# Reshaping an antibody against a bacterial DUF2283 protein

The surface this antibody covers is built mostly of strands and their adjoining loops, with many acidic side chains set among isoleucine, valine and leucine. It belongs to a bacterial DUF2283 domain-containing protein.

Target sequence: MKVHYDEEIDALYLKLGDLEPDGVIEIEEGVNIDTTNDGKLTGIEILNASKKIDINTILSYTIELDQGILKNKIA

Starting antibody Fv: VH: QVQLVQSGAEVKKPGASVKVSCKASGYTFTDFYMNWMRQAPGQGLEWMGWIRPSDGETKYADKFQGRVTFTLDTSISTAYMELSRLRSDDTAVYYCARNGEYNYVLRYWGQGTLVTVSS VL: DVVMTQSPLSLPVTLGQPASISCRSSQSHLNNNFTIFPHWYLQKPGQSPQLLIYKNSALISGVPDRFSGSGSGTDFTLKISRVEAEDVGVYYCMQAFQRPYTFGQGTKLEIK

Folding the sequences together gives this model.
């Protein structure tokens, strides 16, 4: 997962894989989900992000994985 | 600071070709698509296509397929648009523009290059 | 191709009064639940187009808050709450989701 914050637009993008989206679903004002036609999520975009989330959360994050997830998803 | 600087205005006769340059600065040239648009006098904007600098892949809008060629010189961070078999209705201002990081919005634009096709 | 249709094409406005520009996208081959949010550009006289509003919602840094976007589905509106002299130019809505990328015809805003 890649995370990108554009300061000029105040938009946060979370890239959820390599698939190109087929469309966009707005779930709340300024909270958009990029999807494929078969419903696979490809990205999440948060507009006006500094007003919606703690900007310090964007600056640092921790990935926490359950051991069961590691056993099932490592190829 | 992202900057796109285009070559100067050109006057051409019907049947000739024109090659417009777009020199990029302020970012890693190979990381972003370069798009080309045109705008005929008093008319709206028209997307001509893009080139991906990382591998040279191109996409041309159907209207221009067969007449337009996009090329690069990555050593000088410069993109080129060549339009052949010019007609009088190709008279327009031609623009280059770079997309955003994870979107295809045309974020940064060159200043435009007027190409005039007249007999 | 997704066709972007603007109205009006000519918009004379008295200084200090509100203005509205409509942008409608044609139905695409996408799922009816999908939205193609337009971007808005302003082309001031003698200049290249400049991005004004991203995805009908986010103002670019430096754009005054008297500009806003509204609407949903296929129908979107750019609003200016109070028109100022610096707002003169041609406004374009644009979609950059499906190739070819397409622009509306443009709306020329003038002070009358």
């Amino acid at each position: 997962m890649k995370v990108h914050y554009d300061e000029e637009i105040d938009a946060l993008y979370l890239k959820l894989g390599d698939l190109e989206p087929d469309g966009v679903i707005e779930i709340e004002e300024g909270v958009n989900i990029d999807t494929t036609n078969d419903g696979k999520l490809t990205g999440i975009e948060i507009l006006n992000a500094s007003k919606k989330i703690d900007i310090n959360t964007i600056l640092s994050y921790t990935i926490e994985l359950d051991q069961g997830i590691l056993k099932n998803k490592i190829a | 600071q992202v900057q796109l600087v285009q070559s100067g205005a050109e006057v051409k006769k019907p049947g000739a070709s024109v090659k417009v340059s777009c020199k990029a600065s302020g970012y890693t040239f190979t990381d972003f698509y370069m798009n080309w648009m045109r705008q005929a006098p008093g008319q709206g904007l028209e997307w001509m296509g893009w080139i991906r600098p990382s591998d040279g892949e191109t996409k041309y809008a159907d209207k221009f397929q067969g007449r337009v060629t996009f090329t690069l010189d990555t050593s000088i961070s410069t993109a080129y648009m060549e339009l052949s078999r010019l007609r009088s209705d190709d008279t327009a201002v031609y623009y280059c523009a770079r997309n955003g990081e994870y979107n295809y919005v045309l974020r940064y634009w060159g200043q435009g290059t007027l190409v005039t096709v007249s007999s | 191709d997704v066709v972007m249709t603007q109205s009006p094409l000519s918009l004379p406005v008295t200084l200090g009064q509100p203005a509205s520009i409509s942008c409608r996208s044609s139905q695409s081959h996408l799922n009816n639940n999908f939205t193609i949010f337009p971007h808005w550009y302003l082309q001031k006289p003698g200049q290249s187009p400049q991005l004004l509003i991203y995805k009908n919602s986010a103002l670019i840094s430096g754009v005054p808050d008297r500009f806003s976007g509204s609407g949903s589905g296929t129908d979107f509106t750019l609003k200016i709450s109070r028109v100022e002299a610096e707002d003169v130019g041609v406004y374009y809505c644009m979609q950059a989701f499906q190739r070819p990328y397409t622009f509306g015809q443009g709306t020329k805003l003038e002070i009358k």

Every verdict on binding is a prediction drawn from a modelled interface, so structures and outcomes alike are computed, not measured. Numbering runs sequentially along each chain, without an antibody numbering scheme. Each mutant is made from and compared with the current lead, initially the starting design.

## Mutant 1

Q: What does light-chain T35->V/Y54->H do?

A: It is predicted to destabilize the complex and is set aside. In the current lead, light-chain T35 forms a backbone hydrogen bond with target V24, while light-chain Y54, a framework residue, rests against target I9, E45 and L47 and hydrogen-bonds to E45. The shorter histidine may not span that patch, but the mutant cannot be placed reliably, so its contacts are unknown.

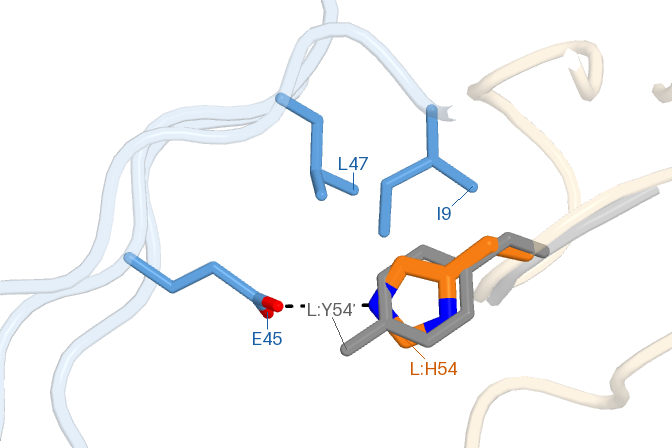
Light-chain Y54->H near target I9, E45 and L47, with the old side chain gray, the new one orange and target residues blue. The close-ups each come from a single predicted structure, whose polar contacts are dashed; the text follows the consensus of the predictions, so the two can differ.

## Mutant 2

Q: How does heavy-chain Y102->H fare with light-chain F37->L/Y54->N?

A: Predicted binding is greatly reduced, and the current lead stays. Heavy-chain Y102 normally lies against target H4, Y13 and K15, and light-chain F37 against target V24 and E26. No dependable binding arrangement emerges for the mutant. Shrinking three aromatic residues together probably removes too much contact surface.

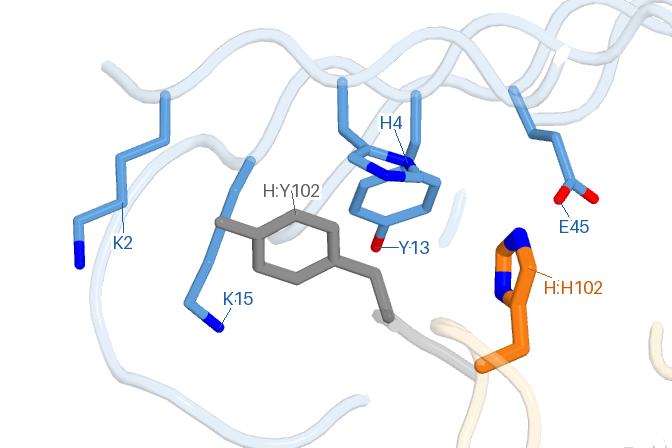
Heavy-chain Y102->H, overlaid on the earlier design's pose, near target H4, Y13 and K15.

## Mutant 3

Q: What follows from light-chain Y54->H/A58->V?

A: This is a far poorer predicted binder and is dropped. Light-chain A58 only grazes target I9, and the mutant's position on the target is uncertain. The tyrosine replacement shared with mutant 1 is a likely cause, though the bulkier valine may contribute.

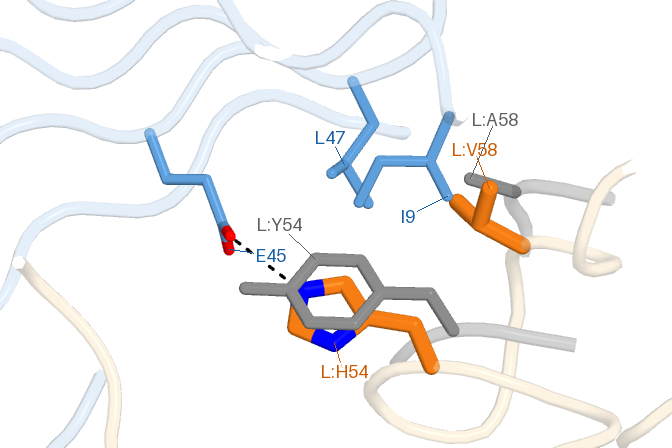
Light-chain Y54->H/A58->V beside target I9, E45 and L47.

## Mutant 4

Q: What about light-chain Y54->K/S57->Y?

A: The pair is predicted to be severely damaging and is not kept. Light-chain S57 originally just brushes target L47 and N48, and the new contacts cannot be trusted. Lysine might seem suited to an acidic surface, but it lacks the ring that tyrosine lays against target I9 and L47.

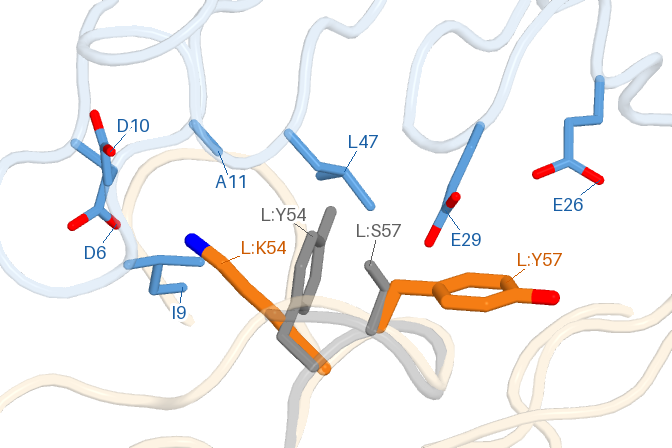
Light-chain Y54->K/S57->Y, overlaid on the earlier design's pose, near target D6, I9, E29 and L47.

## Mutant 5

Q: What is the effect of light-chain F34->H/S57->L?

A: Predicted binding is improved, making this the current lead. Light-chain F34 lies against target D22, G23 and I25; histidine keeps the latter two and adds a hydrogen bond to target T35, which a phenyl ring cannot make. Light-chain L57 settles against target E29 and L47, offering nonpolar surface that serine lacks. Heavy-chain R107 also gains contact with target I9. Either replacement could account for the gain.

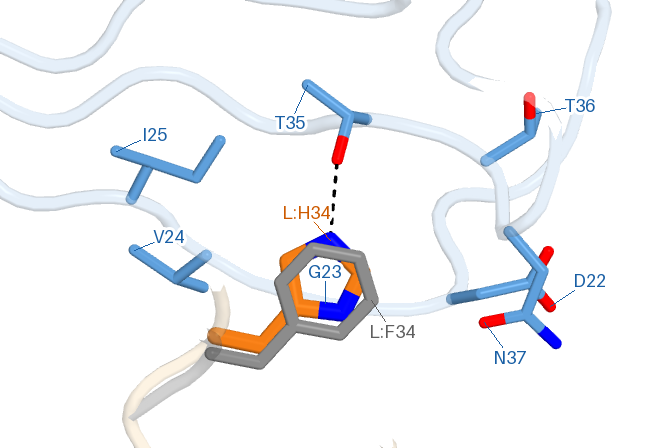
Light-chain F34->H among target D22, G23, I25 and T35.

## Mutant 6

Q: How does light-chain I60->F/F97->Y compare?

A: It is predicted to be tolerated, with no clear gain, so the current lead stands. Light-chain F60 keeps the contact with target I9 and adds E8, while light-chain residue 97 shifts from target D22 and G23 to V24. Light-chain N31 gains a hydrogen bond to target N37. The larger side chains seem to rearrange contacts without net benefit.

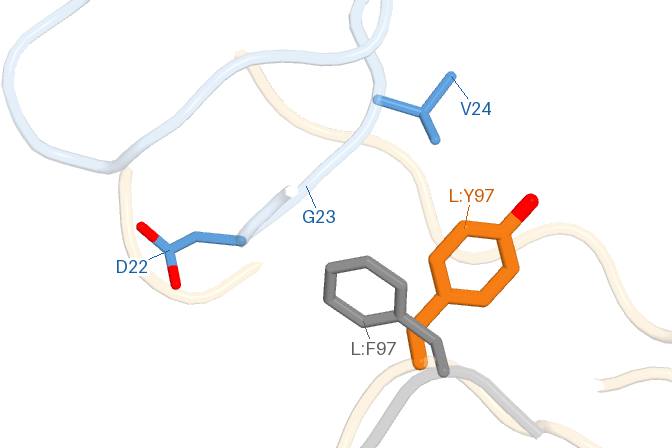
Light-chain F97->Y beside target D22, G23 and V24.

## Mutant 7

Q: What happens with heavy-chain P53->A and light-chain I60->L?

A: They are predicted to stabilize the complex, and both are carried forward. Heavy-chain residue 53 makes no lasting target contact in either form, and light-chain L60 covers target I9 as isoleucine does. Elsewhere, light-chain N32 gains a hydrogen bond to target N37, light-chain H34 reaches target D22, and light-chain F37 reaches target N32, while light-chain F97 leaves target D22 and G23. The benefit may come from a subtle repositioning.

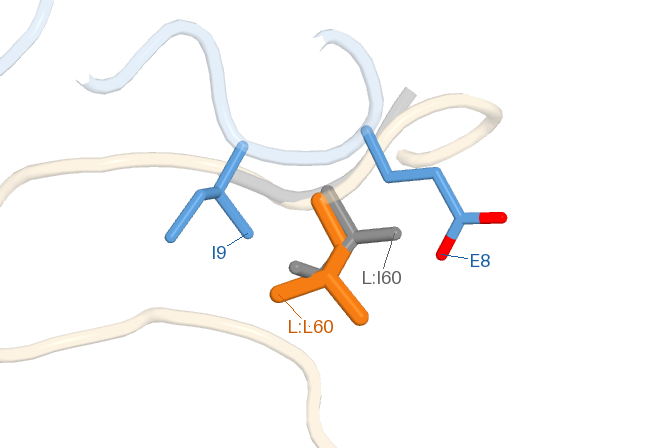
Light-chain I60->L beside target E8 and I9.

## Mutant 8

Q: What does light-chain F37->I/L60->I do?

A: Predicted binding is sharply reduced, so neither replacement stays. Light-chain F37 spans target V24, E26 and N32, whereas isoleucine reaches only V24. That lost coverage may matter here. So may the reversal at light-chain position 60, although contact with target I9 persists.

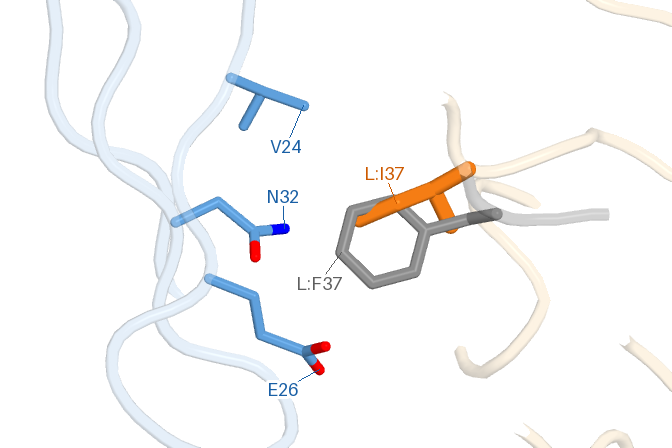
Light-chain F37->I near target V24, E26 and N32.

## Mutant 9

Q: How does light-chain P38->V/L57->S/L60->I fare?

A: It is a poorer predicted binder and is set aside. Light-chain S57 gives up leucine's contacts with target E29 and L47, a plausible cost, while light-chain I60 still meets target I9. Light-chain residue 38 has no steady contact either way. Light-chain T35 gains a hydrogen bond to the backbone of target E26, apparently too little to compensate.

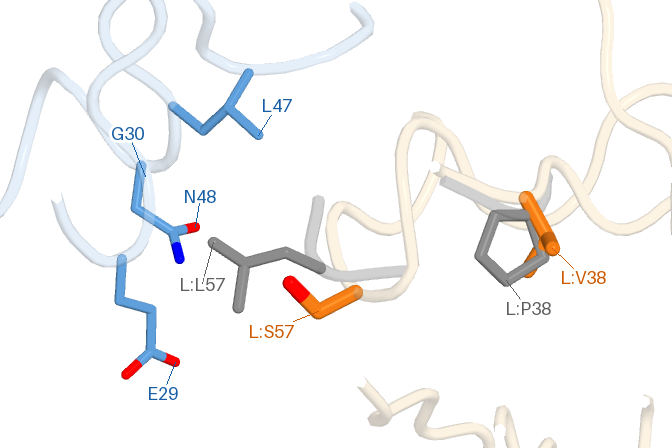
Light-chain P38->V/L57->S with target E29, G30, L47 and N48.

## Mutant 10

Q: And light-chain L57->Y/L60->I?

A: It is predicted to destabilize the complex strongly, leaving the current lead in place. Light-chain Y57 loses target L47 and merely skims E26, E29 and N48, suggesting that the ring fits less well than leucine. Light-chain I60 retains target I9, but the hydrogen bond from light-chain N32 to target N37 disappears.

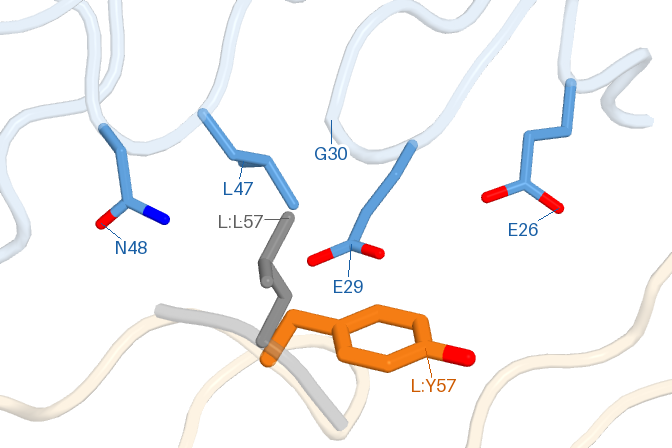
Light-chain L57->Y among target E26, E29, L47 and N48.

## Mutant 11

Q: What comes of light-chain N33->V/K55->V/F97->V?

A: The combination is predicted to be highly damaging and is discarded. In the current lead, light-chain K55 lies against target E45 and L47 and forms a salt bridge with E45. Light-chain F97 contacts target V24, which light-chain N33 only brushes. The mutant has no reliable placement, but valine cannot supply the salt bridge, making that loss a reasonable suspect.

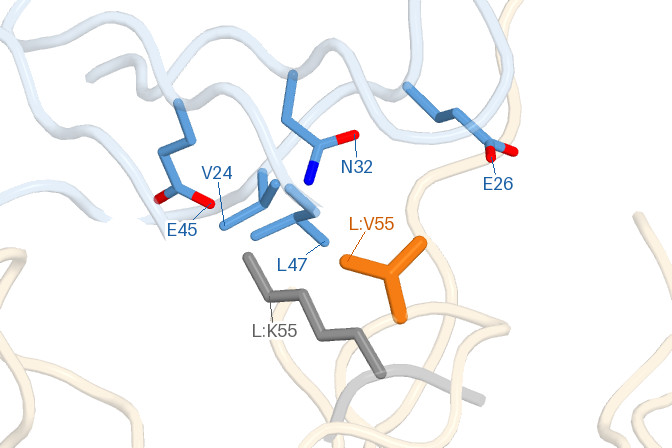
Light-chain K55->V near target E26, N32, E45 and L47.

## Mutant 12

Q: How does light-chain N32->G/F37->I compare?

A: It is a much poorer predicted binder and is not retained. Glycine removes the amide of light-chain N32, along with its hydrogen bond and packing against target N37. Light-chain I37 holds target E26 but loses target V24 and N32. Weakening two holds on the same loop probably explains the drop.

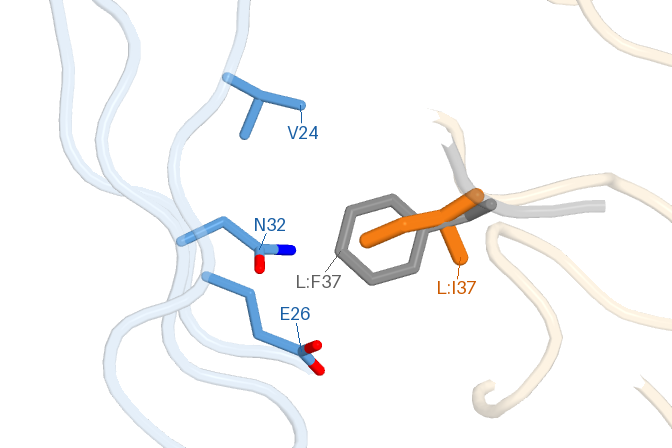
Light-chain F37->I beside target V24, E26 and N32.

## Mutant 13

Q: What happens with heavy-chain Y104->F and light-chain P100->S?

A: Predicted binding is reduced, and the current lead remains. Heavy-chain residue 104 only grazes the target around E20 in either form, and light-chain residue 100 has no lasting contact, so direct contacts explain little. Light-chain R99 gains a salt bridge with target E20, but the contacts gained in mutant 7 vanish, perhaps outweighing it.

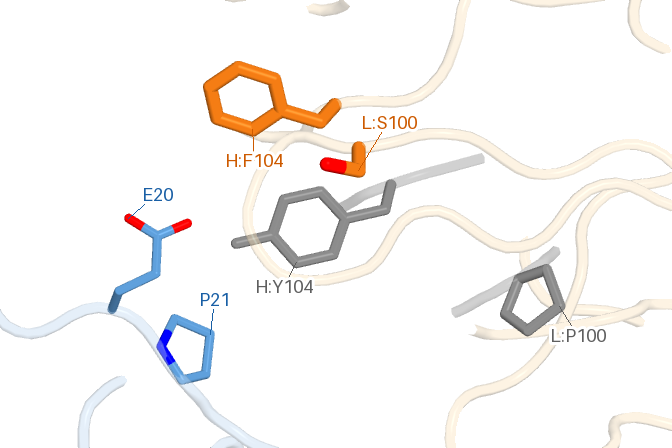
Heavy-chain Y104->F and light-chain P100->S with target E20 and P21.

## Mutant 14

Q: What is the effect of light-chain F37->I/P38->V/P100->S?

A: It is predicted to be advantageous and becomes the current lead. Light-chain I37 keeps only target V24, and light-chain residues 38 and 100 still make no steady contact. However, light-chain T35 now rests against target E26 and hydrogen-bonds to its backbone, as in mutant 9, which also carries light-chain V38. Heavy-chain Y104 settles onto target P21, while light-chain F97 loses target V24.

Each replacement has already appeared in a poorer predicted binder, so context matters. Removing both prolines may let the loops adjust around the smaller isoleucine.

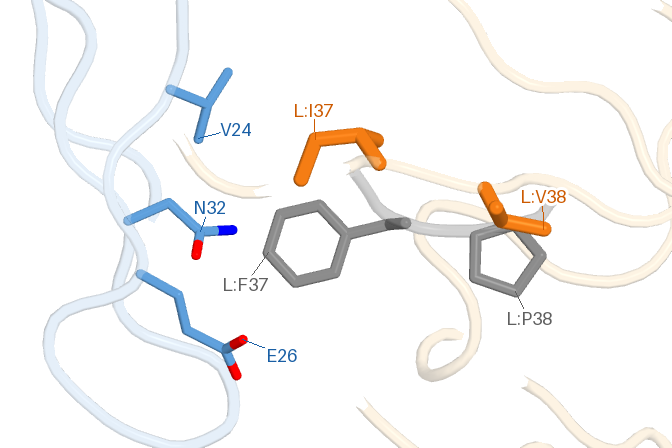
Light-chain F37->I/P38->V near target V24, E26 and N32.

## Mutant 15

Q: What does light-chain T35->K/K55->L do?

A: The pair is predicted to be damaging and is dropped. Light-chain K35 preserves the backbone pairing with target V24 but loses threonine's hold on target E26. Light-chain L55 keeps target L47 but, being uncharged, forfeits the salt bridge with E45. New hydrogen bonds from heavy-chain N103 and Y104 to target E45 and P21 apparently do not make up the difference.

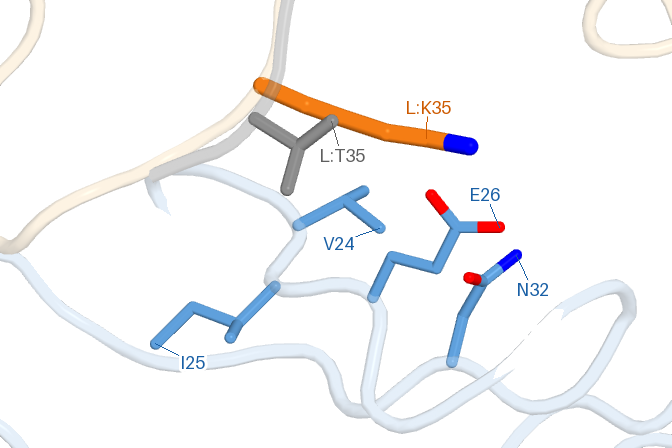
Light-chain T35->K beside target V24, I25, E26 and N32.

## Mutant 16

Q: How does light-chain H34->F/I37->F fare?

A: Predicted binding is essentially unchanged, and the current lead is kept. Light-chain F34 covers the same stretch as histidine, target D22 to I25, without the hydrogen bond to target T35. Light-chain F37 regains target E26 and N32, while light-chain N32 lets go of target N37. Added packing may balance the lost hydrogen bonds.

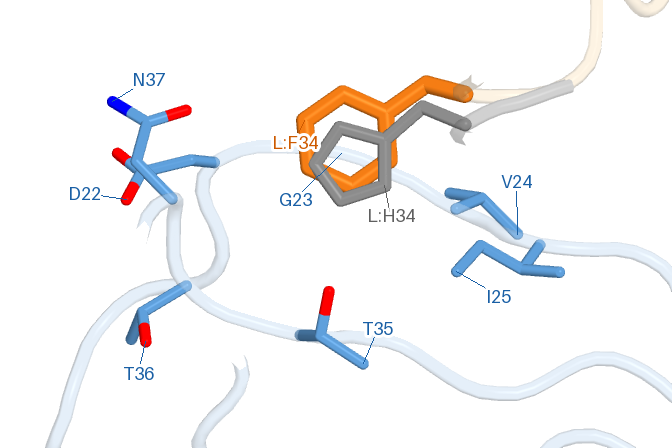
Light-chain H34->F among target D22, I25, T35 and N37.

## The resulting design

Mutant 14 is the best overall and a far better predicted binder than the start. It carries heavy-chain P53->A and light-chain F34->H/F37->I/P38->V/S57->L/I60->L/P100->S.

Final sequence: VH: QVQLVQSGAEVKKPGASVKVSCKASGYTFTDFYMNWMRQAPGQGLEWMGWIRASDGETKYADKFQGRVTFTLDTSISTAYMELSRLRSDDTAVYYCARNGEYNYVLRYWGQGTLVTVSS VL: DVVMTQSPLSLPVTLGQPASISCRSSQSHLNNNHTIIVHWYLQKPGQSPQLLIYKNLALLSGVPDRFSGSGSGTDFTLKISRVEAEDVGVYYCMQAFQRSYTFGQGTKLEIK

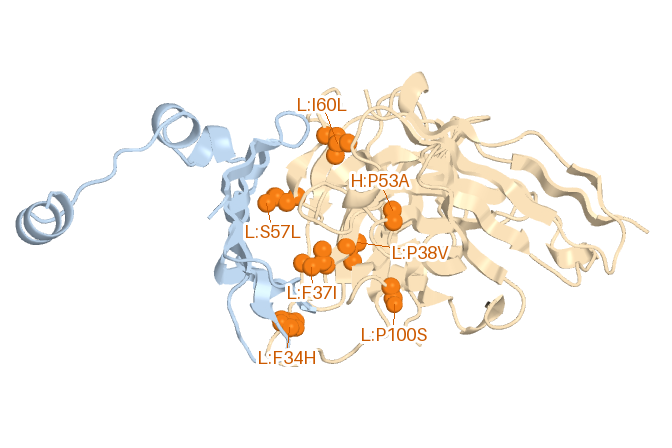
The whole final complex, with the target pale blue, the binder pale orange and side chains that differ from the start as orange spheres.

## What this target wants

The predictions favor nonpolar cover for target I9 and L47, combined with polar partners for target E45. Light-chain Y54 supplies a ring and a hydrogen bond, light-chain K55 a positive charge, and light-chain L57 and L60 aliphatic packing.

Along target D22 to E26, they favor backbone pairing through light-chain T35, with histidine or phenylalanine at light-chain position 34 and light-chain N32 reaching target N37 nearby. Light-chain position 37 suits a hydrophobic residue, with isoleucine favored only alongside light-chain V38 and S100.

Around these sites, the modelled interface uses aromatic heavy-chain Y102 against target H4, Y13 and K15. Arginines meet the acids: heavy-chain R107 pairs with target D6 and E8, and light-chain R99 with target E20.

The predictions discourage replacing light-chain Y54, removing the charge of light-chain K55, stripping the hydrogen-bonding side chains of light-chain N32 or T35, and putting serine or tyrosine at light-chain position 57 or isoleucine at 60. Since every mutant combines replacements, each of these preferences is an inference.